# Designing an antibody against a Thermococcus protein

The target was the Nitrosopumilus output domain-containing protein from Thermococcus, possibly a single domain of it.

Target sequence: MSDPRVGSAMVTATAKEILRRLGRPFEATITAYLNSKYDKGIEIIEEDPRKFYSALKELFGEFAAKIFIYNLVAELHLPVKSTEIEDLLQILEEYIGG

Starting antibody Fv, numbered sequentially along each chain: VH: EVQLQQSGPELVKPGASVKMSCKASGYILANYRMHWVKQKPGQGLEWIGYINAGKGIIKYNEKFKGKATLTSDKSSSTAYMELSSLTSEDSAVYYCARFRPNVYWGQGTLVTVSA VL: DIVMTQSPATLSVTPGDRVSLSCRASQSIDEYLHWYRQKSHESPRLLIKYATTLESGIPSRFSGSGSGSDFTLSINSVEPEDVGVYYCQNADPSQPTFGSGTKLEIK

Predicted starting complex, target first:
């Protein structure tokens, strides 16, 4: 198990990197949504990955949101036993500290 | 197997303090939030607060600020709650619990405040 | 703070009845709603997580529905062992507050 402080920083950094690869409009859109709904930016993912997933789902659809979370878990090199979204969210929750 | 084992019942006088414990086994305490919940006899569940020892974060329900103090000892895998300035309103069962990613409850600690 | 309101306070039923218990949040909590049952002298037991997901080991007669601010726990055929107090919980990890409970009794 990694240090929760390190895991939190890695999750946020990796999520931002994936968003930048998708394009600045994608990053700007989700940042604005998160600020409006939760008064937080992308960093909400290190507090509650499920809120981040819900934002992706609302803005870009469920399929795109699931692919994003899968890619995030994969780029963090975390062990994946399932591709189900609930399992992937649990892996992230463990990594950032519960 | 995750288990939360709480300290035994306490009979205390008004004005005193009491400190109870919750020993976590089957996981690393510092990696998760440990919550505390109050339940007065015949009444509902009331969230007190949590401690996240690994991130150095403690959060209290505003109602319990000044009443409850949460601490932990990582080396013994034990979380603690101290209640100060006890009154009859503090007589209750107190639970420790972990809510994420999975839910576990301790067995509860009965505190009775009696003159 | 988000207030969780449960109704009814007490529900008296006959074994075999289908029952529904209501929980309302004062603000939207999306799907962040857990349901517990607490039997006398026991710790609460998780039944439903995130509004609709049945916890492992919980009988299929239990189900949850709702999203946002209105949630329902259903028991499609009440059994005598279902007696207890049912609590909803705002499952937000930063402030997991509880409803006041619904007591389920057998007539």
């Amino acid at each position: 198990m990694s240090d929760p402080r390190v895991g939190s920083a890695m999750v946020t950094a990796t999520a931002k990197e994936i968003l930048r690869r998708l394009g600045r409009p994608f990053e700007a859109t989700i940042t604005a949504y998160l600020n409006s709904k939760y008064d937080k930016g992308i960093e909400i993912i290190e507090e509650d990955p499920r809120k981040f997933y819900s934002a992706l789902k609302e803005l870009f659809g469920e399929f795109a949101a699931k692919i994003f979370i899968y890619n995030l878990v994969a780029e963090l090199h975390l062990p994946v036993k399932s591709t189900e979204i609930e399992d992937l969210l649990q892996i992230l929750e463990e990594y950032i500290g519960g | 197997e995750v288990q939360l084992q709480q300290s035994g019942p306490e009979l205390v006088k008004p004005g005193a303090s009491v400190k109870m414990s919750c020993k976590a086994s089957g996981y690393i305490l510092a990696n998760y939030r440990m919550h505390w919940v109050k339940q007065k006899p015949g009444q509902g569940l009331e969230w007190i607060g949590y401690i996240n020892a690994g991130k150095g974060i403690i959060k209290y329900n505003e109602k319990f600020k000044g009443k409850a103090t949460l601490t932990s000892d990582k080396s013994s895998s034990t979380a603690y709650m101290e209640l100060s300035s006890l009154t009859s309103e503090d007589s209750a069962v107190y639970y420790c619990a972990r809510f994420r990613p999975n839910v576990y409850w301790g067995q509860g600690t009965l505190v009775t405040v009696s003159a | 703070d988000i207030v969780m309101t449960q109704s009814p306070a007490t529900l008296s039923v006959t074994p075999g009845d289908r029952v529904s218990l209501s929980c309302r949040a004062s603000q939207s909590i999306d799907e962040y709603l857990h349901w517990y049952r607490q039997k006398s002298h026991e710790s609460p037991r998780l039944l439903i997580k995130y509004a609709t997901t049945l916890e492992s080991g919980i009988p299929s007669r239990f189900s949850g529905s709702g999203s946002g601010s209105d949630f329902t726990l259903s028991i499609n055929s009440v059994e005598p062992e279902d007696v207890g107090v049912y609590y909803c919980q705002n499952a937000d990890p930063s402030q997991p507050t509880f409803g006041s409970g619904t007591k389920l009794e057998i007539k």

All structures and outcomes here are model predictions, and none has been checked by experiment.

## Heavy CDR3 and light CDR1

The first round, heavy Pro101Arg, ranked far below the starting design, which remained the incumbent. Proline had rested against target Gln90, whereas the arginine variant could not be placed confidently on the target. Proline restricts the backbone, so a long, flexible substitute may have unsettled the loop.

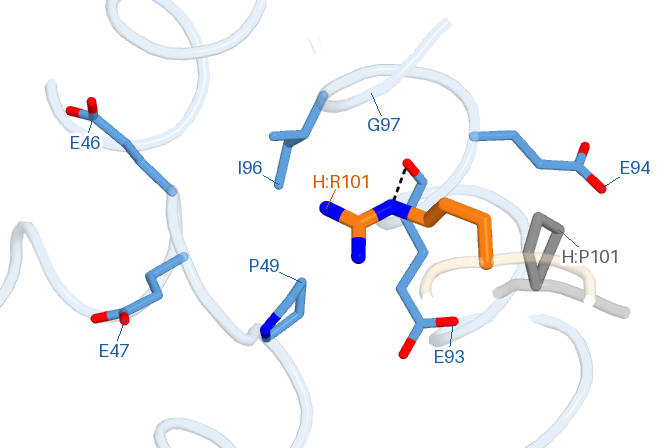
Heavy Pro101Arg with target Glu93, Glu94 and Ile96; in close-ups the old side chain is gray, the new one orange and the target's residues blue. Here and below, any dashes link polar atoms that lie close in one sampled model; the text counts only contacts that most of the models share.

Light Glu31Trp, in round two, was disfavored by the calculation. Glutamate had only grazed target Arg50 and Ser54, while tryptophan lay against both, and light Tyr50 gained a hydrogen bond to target Arg50. The added contact did not pay, perhaps because this lysine- and arginine-rich patch preferred an acid.

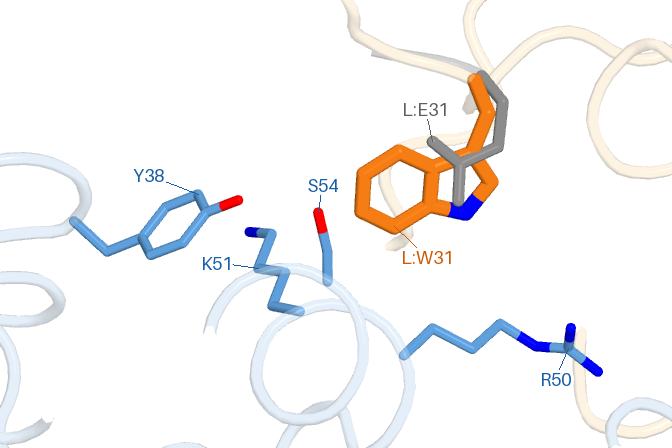
Light Glu31Trp with target Arg50 and Ser54.

In round three, heavy Arg100Leu underperformed badly in silico. Arginine had formed a salt bridge with target Asp48, hydrogen-bonded to the Glu47 backbone and leaned on Glu93. Leucine can supply neither the charge nor the hydrogen bond, which probably explains why no reliable binding mode emerged.

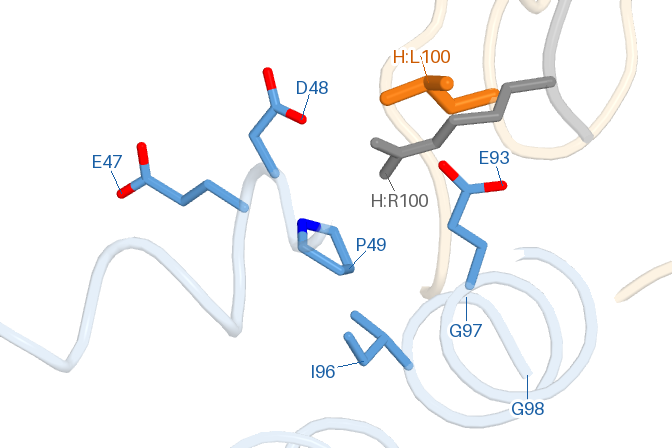
Heavy Arg100Leu with target Glu47, Asp48 and Glu93.

## Heavy CDR1, CDR2 and the light-chain loops

Round four combined heavy Tyr32His and Lys55Val with light Asp30Ser and Pro93His, and ranked far lower. Heavy Tyr32 had hydrogen-bonded to target Glu94, and heavy Lys55 to target Ser8 and the Ile96 backbone. Light Asp30 had paired with target Lys37, while light Pro93 only brushed the target. The new complex was too uncertain to interpret, and no single replacement could be blamed.

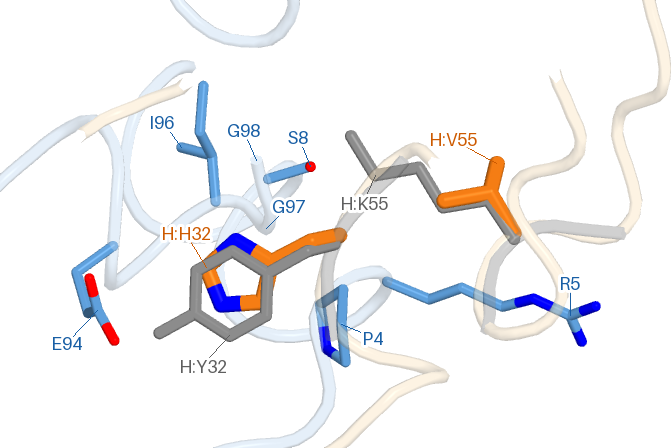
Heavy Lys55Val and Tyr32His, overlaid on the earlier design's pose, with target Ser8, Glu94 and Ile96.

Round five's heavy Asn52Phe was expected to be a stronger binder and became the incumbent. Asparagine had made no lasting contact, but phenylalanine settled against target Pro4, Gly97 and Gly98. Heavy Arg33 and Arg100 gained hydrogen bonds to the target backbone at Gly98 and Gly97, respectively, though heavy Asn31 left target Pro4. A flat ring plausibly suited this surface, where proline offers a nonpolar face and glycines leave the backbone exposed.

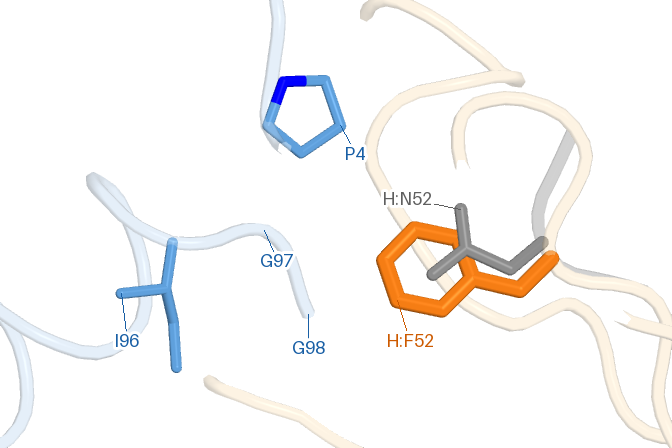
Heavy Asn52Phe with target Pro4, Gly97 and Gly98.

Heavy Asn31Tyr ranked lower in round six. Tyrosine spread across target Met1 through Pro4 and kept the backbone hydrogen bond to Gly98, but lost asparagine's bond to the Met1 backbone. Covering a possibly mobile chain end may have been worth less than that polar link.

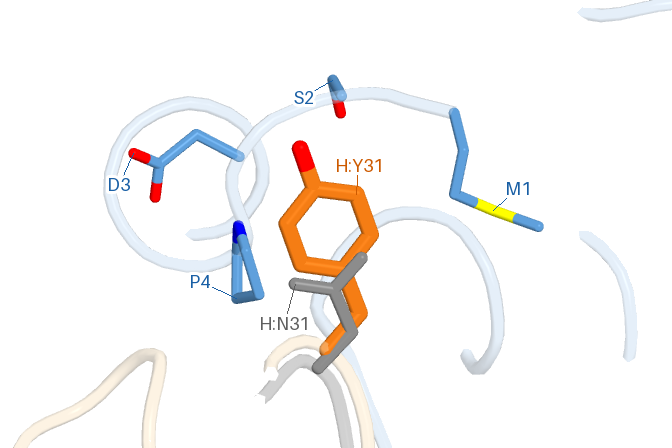
Heavy Asn31Tyr with target Met1, Ser2, Asp3 and Pro4.

The calculation strongly disfavored round seven, heavy Tyr32Leu. Tyrosine had touched target Gly98 and hydrogen-bonded to Glu94; leucine touched only Gly97 and Gly98. Heavy Asn31, Arg33 and Lys55 also lost hydrogen bonds to the target backbone, although heavy Arg100 gained a salt bridge with target Glu93. The branched side chain may have disturbed how its neighbors sat.

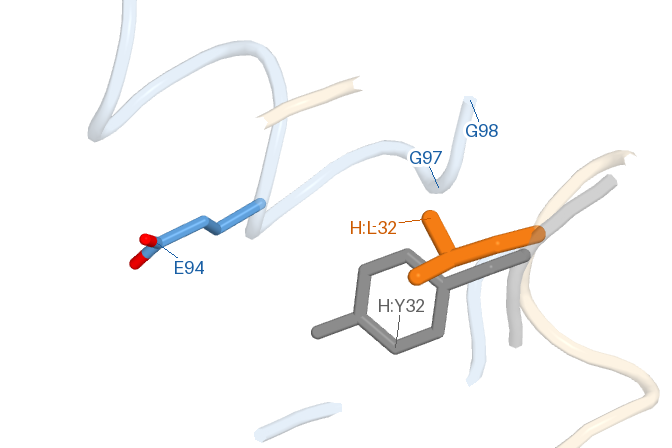
Heavy Tyr32Leu with target Glu94, Gly97 and Gly98.

## Around target Lys51, Arg5 and Glu47

Light Tyr32Glu outperformed the incumbent in silico in round eight and took its place. Tyrosine had lain across target Asp48, Arg50 and Lys51, hydrogen-bonding to Asp48 and the Lys51 backbone. Glutamate instead formed a salt bridge with Lys51, despite sitting close to the like-charged Asp48. Heavy Arg100 meanwhile traded its hydrogen bonds to the target backbone for a salt bridge with Glu93 and contact with Gly98, while nearing the positive Arg50. The new charge pairs apparently outweighed the repulsions and lost packing.

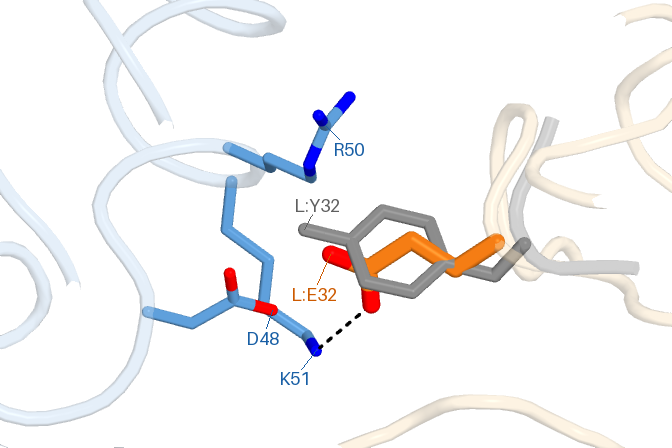
Light Tyr32Glu with target Asp48, Arg50 and Lys51.

Round nine, heavy Gly56Gln, was predicted to be tolerated, with no real gain, and was not kept. Glycine had hardly reached target Arg5, and glutamine hydrogen-bonded to it. Such a bond may gain little when water can satisfy both partners.

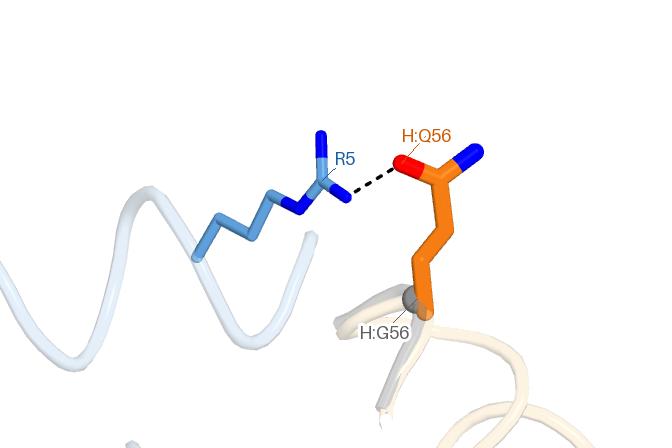
Heavy Gly56Gln with target Arg5.

In round ten, light Pro93Tyr was predicted to be highly damaging. Tyrosine preserved proline's contact with target Asp48 and added packing and a hydrogen bond with Glu47. Across the interface, however, heavy Phe52 came away from target Pro4 and Gly97, and heavy Gly54 lost its hydrogen bond to target Arg5. The local gain seems to have shifted the heavy chain out of position.

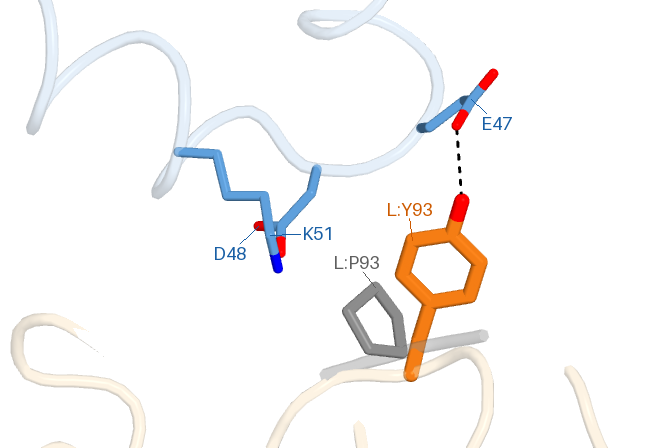
Light Pro93Tyr with target Glu47 and Asp48.

Heavy Lys55Trp, in round eleven, was expected to be a much weaker binder. Lysine had lain along target Pro4 and hydrogen-bonded to Ser8 and the Glu46 backbone. With tryptophan, the model found no convincing arrangement, suggesting that a rigid ring could not stand in for a slender chain with a polar tip.

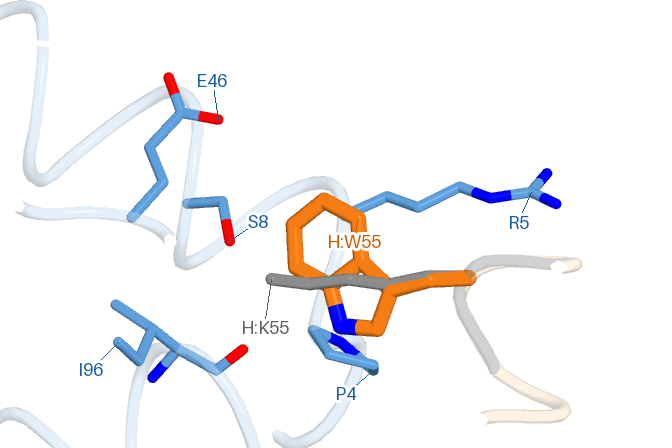
Heavy Lys55Trp, overlaid on the earlier design's pose, with target Pro4, Ser8 and Glu46.

Light Asp92Glu ranked about level in round twelve, and the incumbent stayed. The longer acid kept the salt bridge to target Lys51, added packing there and no longer crowded Asp48. Light Asp30 also paired with that lysine, but heavy Tyr32 lost target Glu94 and heavy Arg100 lost target Gly98. Gains and losses may have cancelled.

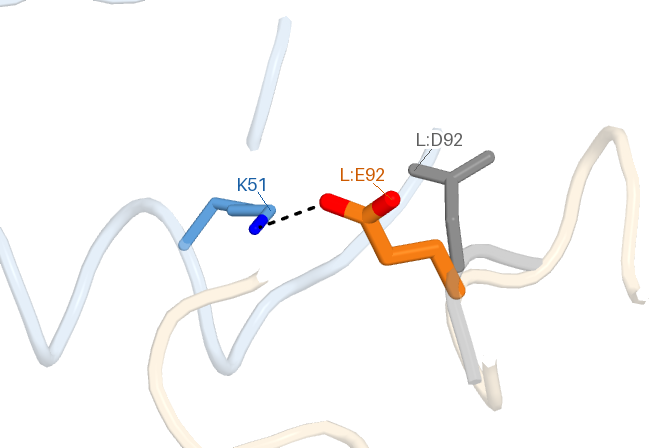
Light Asp92Glu with target Lys51.

## Both CDR2 loops and their neighbors

Round thirteen brought together heavy Tyr32Ser and Gly56Asp with light Tyr50Trp and Ser94Leu. The combination was favored by the calculation and became the incumbent.

Heavy Asp56 formed a salt bridge with target Arg5, a charge pairing unavailable to glycine or glutamine. Light Trp50 kept tyrosine's packing on target Arg50 without its hydrogen bond; broad aromatic rings often suit arginine's flat, charged tip. Light Leu94 replaced serine's hydrogen bond to target Glu47 with packing. Heavy Ser32 kept target Gly98 but gave up Glu94, so losing Glu94 was probably not the whole reason leucine had fared poorly there. None of these replacements was tried alone, so the credit belonged to the set.

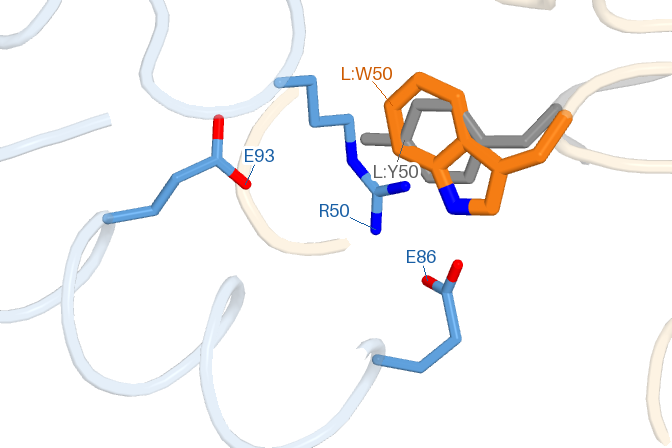
Light Tyr50Trp with target Arg50, Glu86 and Glu93.

## The acidic and basic patches

Heavy Arg100Gln ranked far lower in round fourteen. Glutamine still touched target Gly98, but arginine's salt bridges to Asp48 and Glu93 were gone. Together with the leucine result, this suggested that the position needed positive charge and reach, and that polarity alone was insufficient.

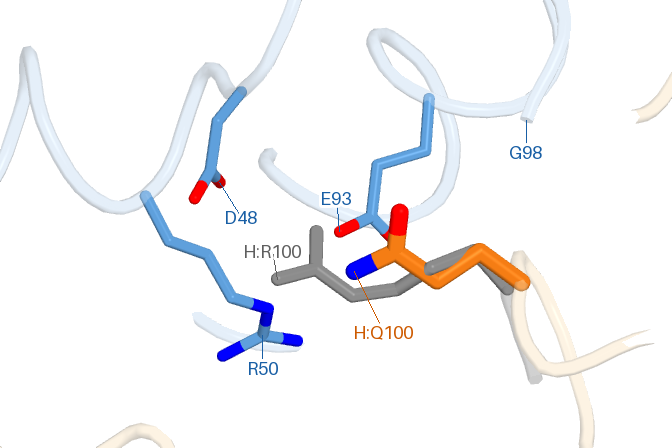
Heavy Arg100Gln with target Asp48, Glu93 and Gly98.

Round fifteen joined heavy Arg33Leu and Gly54Lys to light Asp30Tyr and Glu31Thr, and was heavily disfavored by the calculation. Heavy Arg33 had gripped target Gly98 through hydrogen bonds and packing, while heavy Gly54 skimmed target Asp3 through Arg5. Light Asp30 and Glu31 had formed salt bridges with target Lys37 and Lys57, respectively. The variant's placement was unresolved; losing those polar anchors was a plausible cause, but their effects could not be separated.

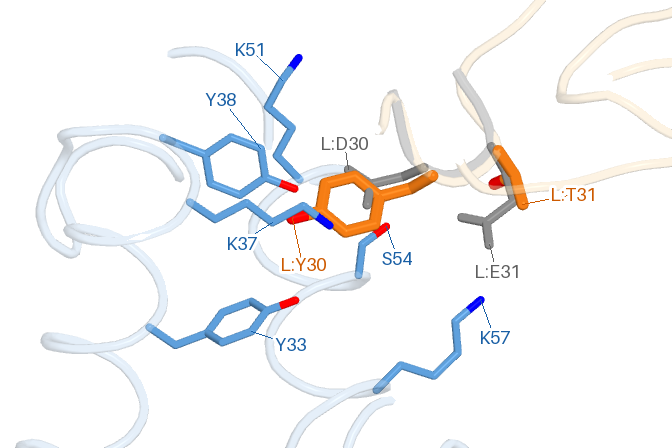
Light Asp30Tyr and Glu31Thr, overlaid on the earlier design's pose, with target Lys37, Tyr38 and Lys57.

In round sixteen, light Asp30Glu, Glu31Asp, Glu32Ile and Asp92Asn together underperformed by a wide margin in silico. The original acids had paired with target Lys37, Lys57 and Lys51, and the variant yielded no trustworthy complex. Changing the reach of light positions 30 and 31 while neutralizing 32 and 92 may have broken that match, though the individual contributions remained unknown.

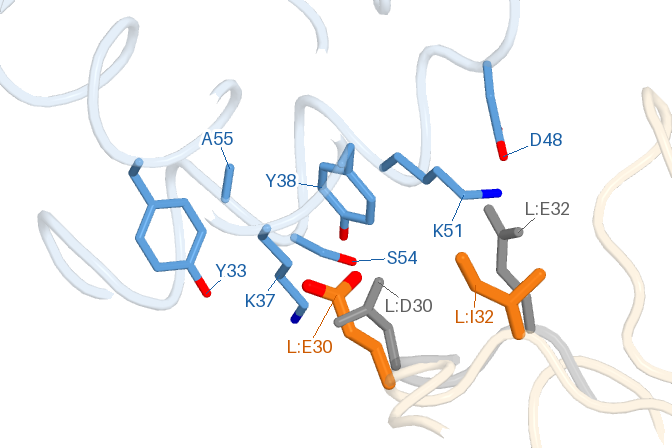
Light Glu32Ile and Asp30Glu, overlaid on the earlier design's pose, with target Lys37, Asp48 and Lys51.

## What the target wants

The best design came from round thirteen and ranked far above the start, with a confidently predicted interface. It carried heavy Tyr32Ser, Asn52Phe and Gly56Asp, plus light Tyr32Glu, Tyr50Trp and Ser94Leu.

Its sequence: VH: EVQLQQSGPELVKPGASVKMSCKASGYILANSRMHWVKQKPGQGLEWIGYIFAGKDIIKYNEKFKGKATLTSDKSSSTAYMELSSLTSEDSAVYYCARFRPNVYWGQGTLVTVSA VL: DIVMTQSPATLSVTPGDRVSLSCRASQSIDEELHWYRQKSHESPRLLIKWATTLESGIPSRFSGSGSGSDFTLSINSVEPEDVGVYYCQNADPLQPTFGSGTKLEIK

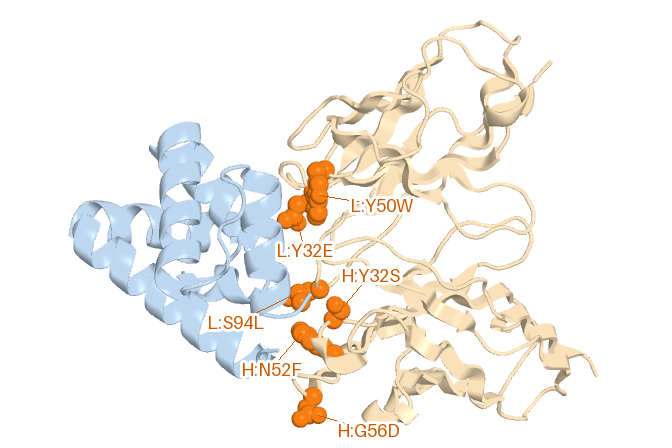
The final complex, with the target in pale blue, the binder in pale orange and the side chains that differ from the start as orange spheres.

The predictions favor matched charges. Heavy 100 wants arginine to bridge target Asp48 and Glu93. Acids at light 30, 31, 32 and 92 meet target Lys37, Lys57 and Lys51, with glutamate at light 32 supported by a replacement of its own.

Near the target's chain ends, the predictions favor phenylalanine at heavy 52 against Pro4 and Gly97, lysine at heavy 55 reaching Ser8, and asparagine at heavy 31. Heavy Arg33 holds target Gly98, although it was never varied alone. Heavy Ser32 and Asp56 and light Trp50 and Leu94 are supported only as a group.

The calculations argue against neutralizing heavy 100, placing leucine at heavy 32, or swapping the prolines at heavy 101 and light 93 for large side chains. They also disfavor the bulky aromatics tried at heavy 31, heavy 55 and light 31. Extra contact was not enough on this target: it was predicted to hurt when it came at the expense of a useful charge or the fit of neighboring loops.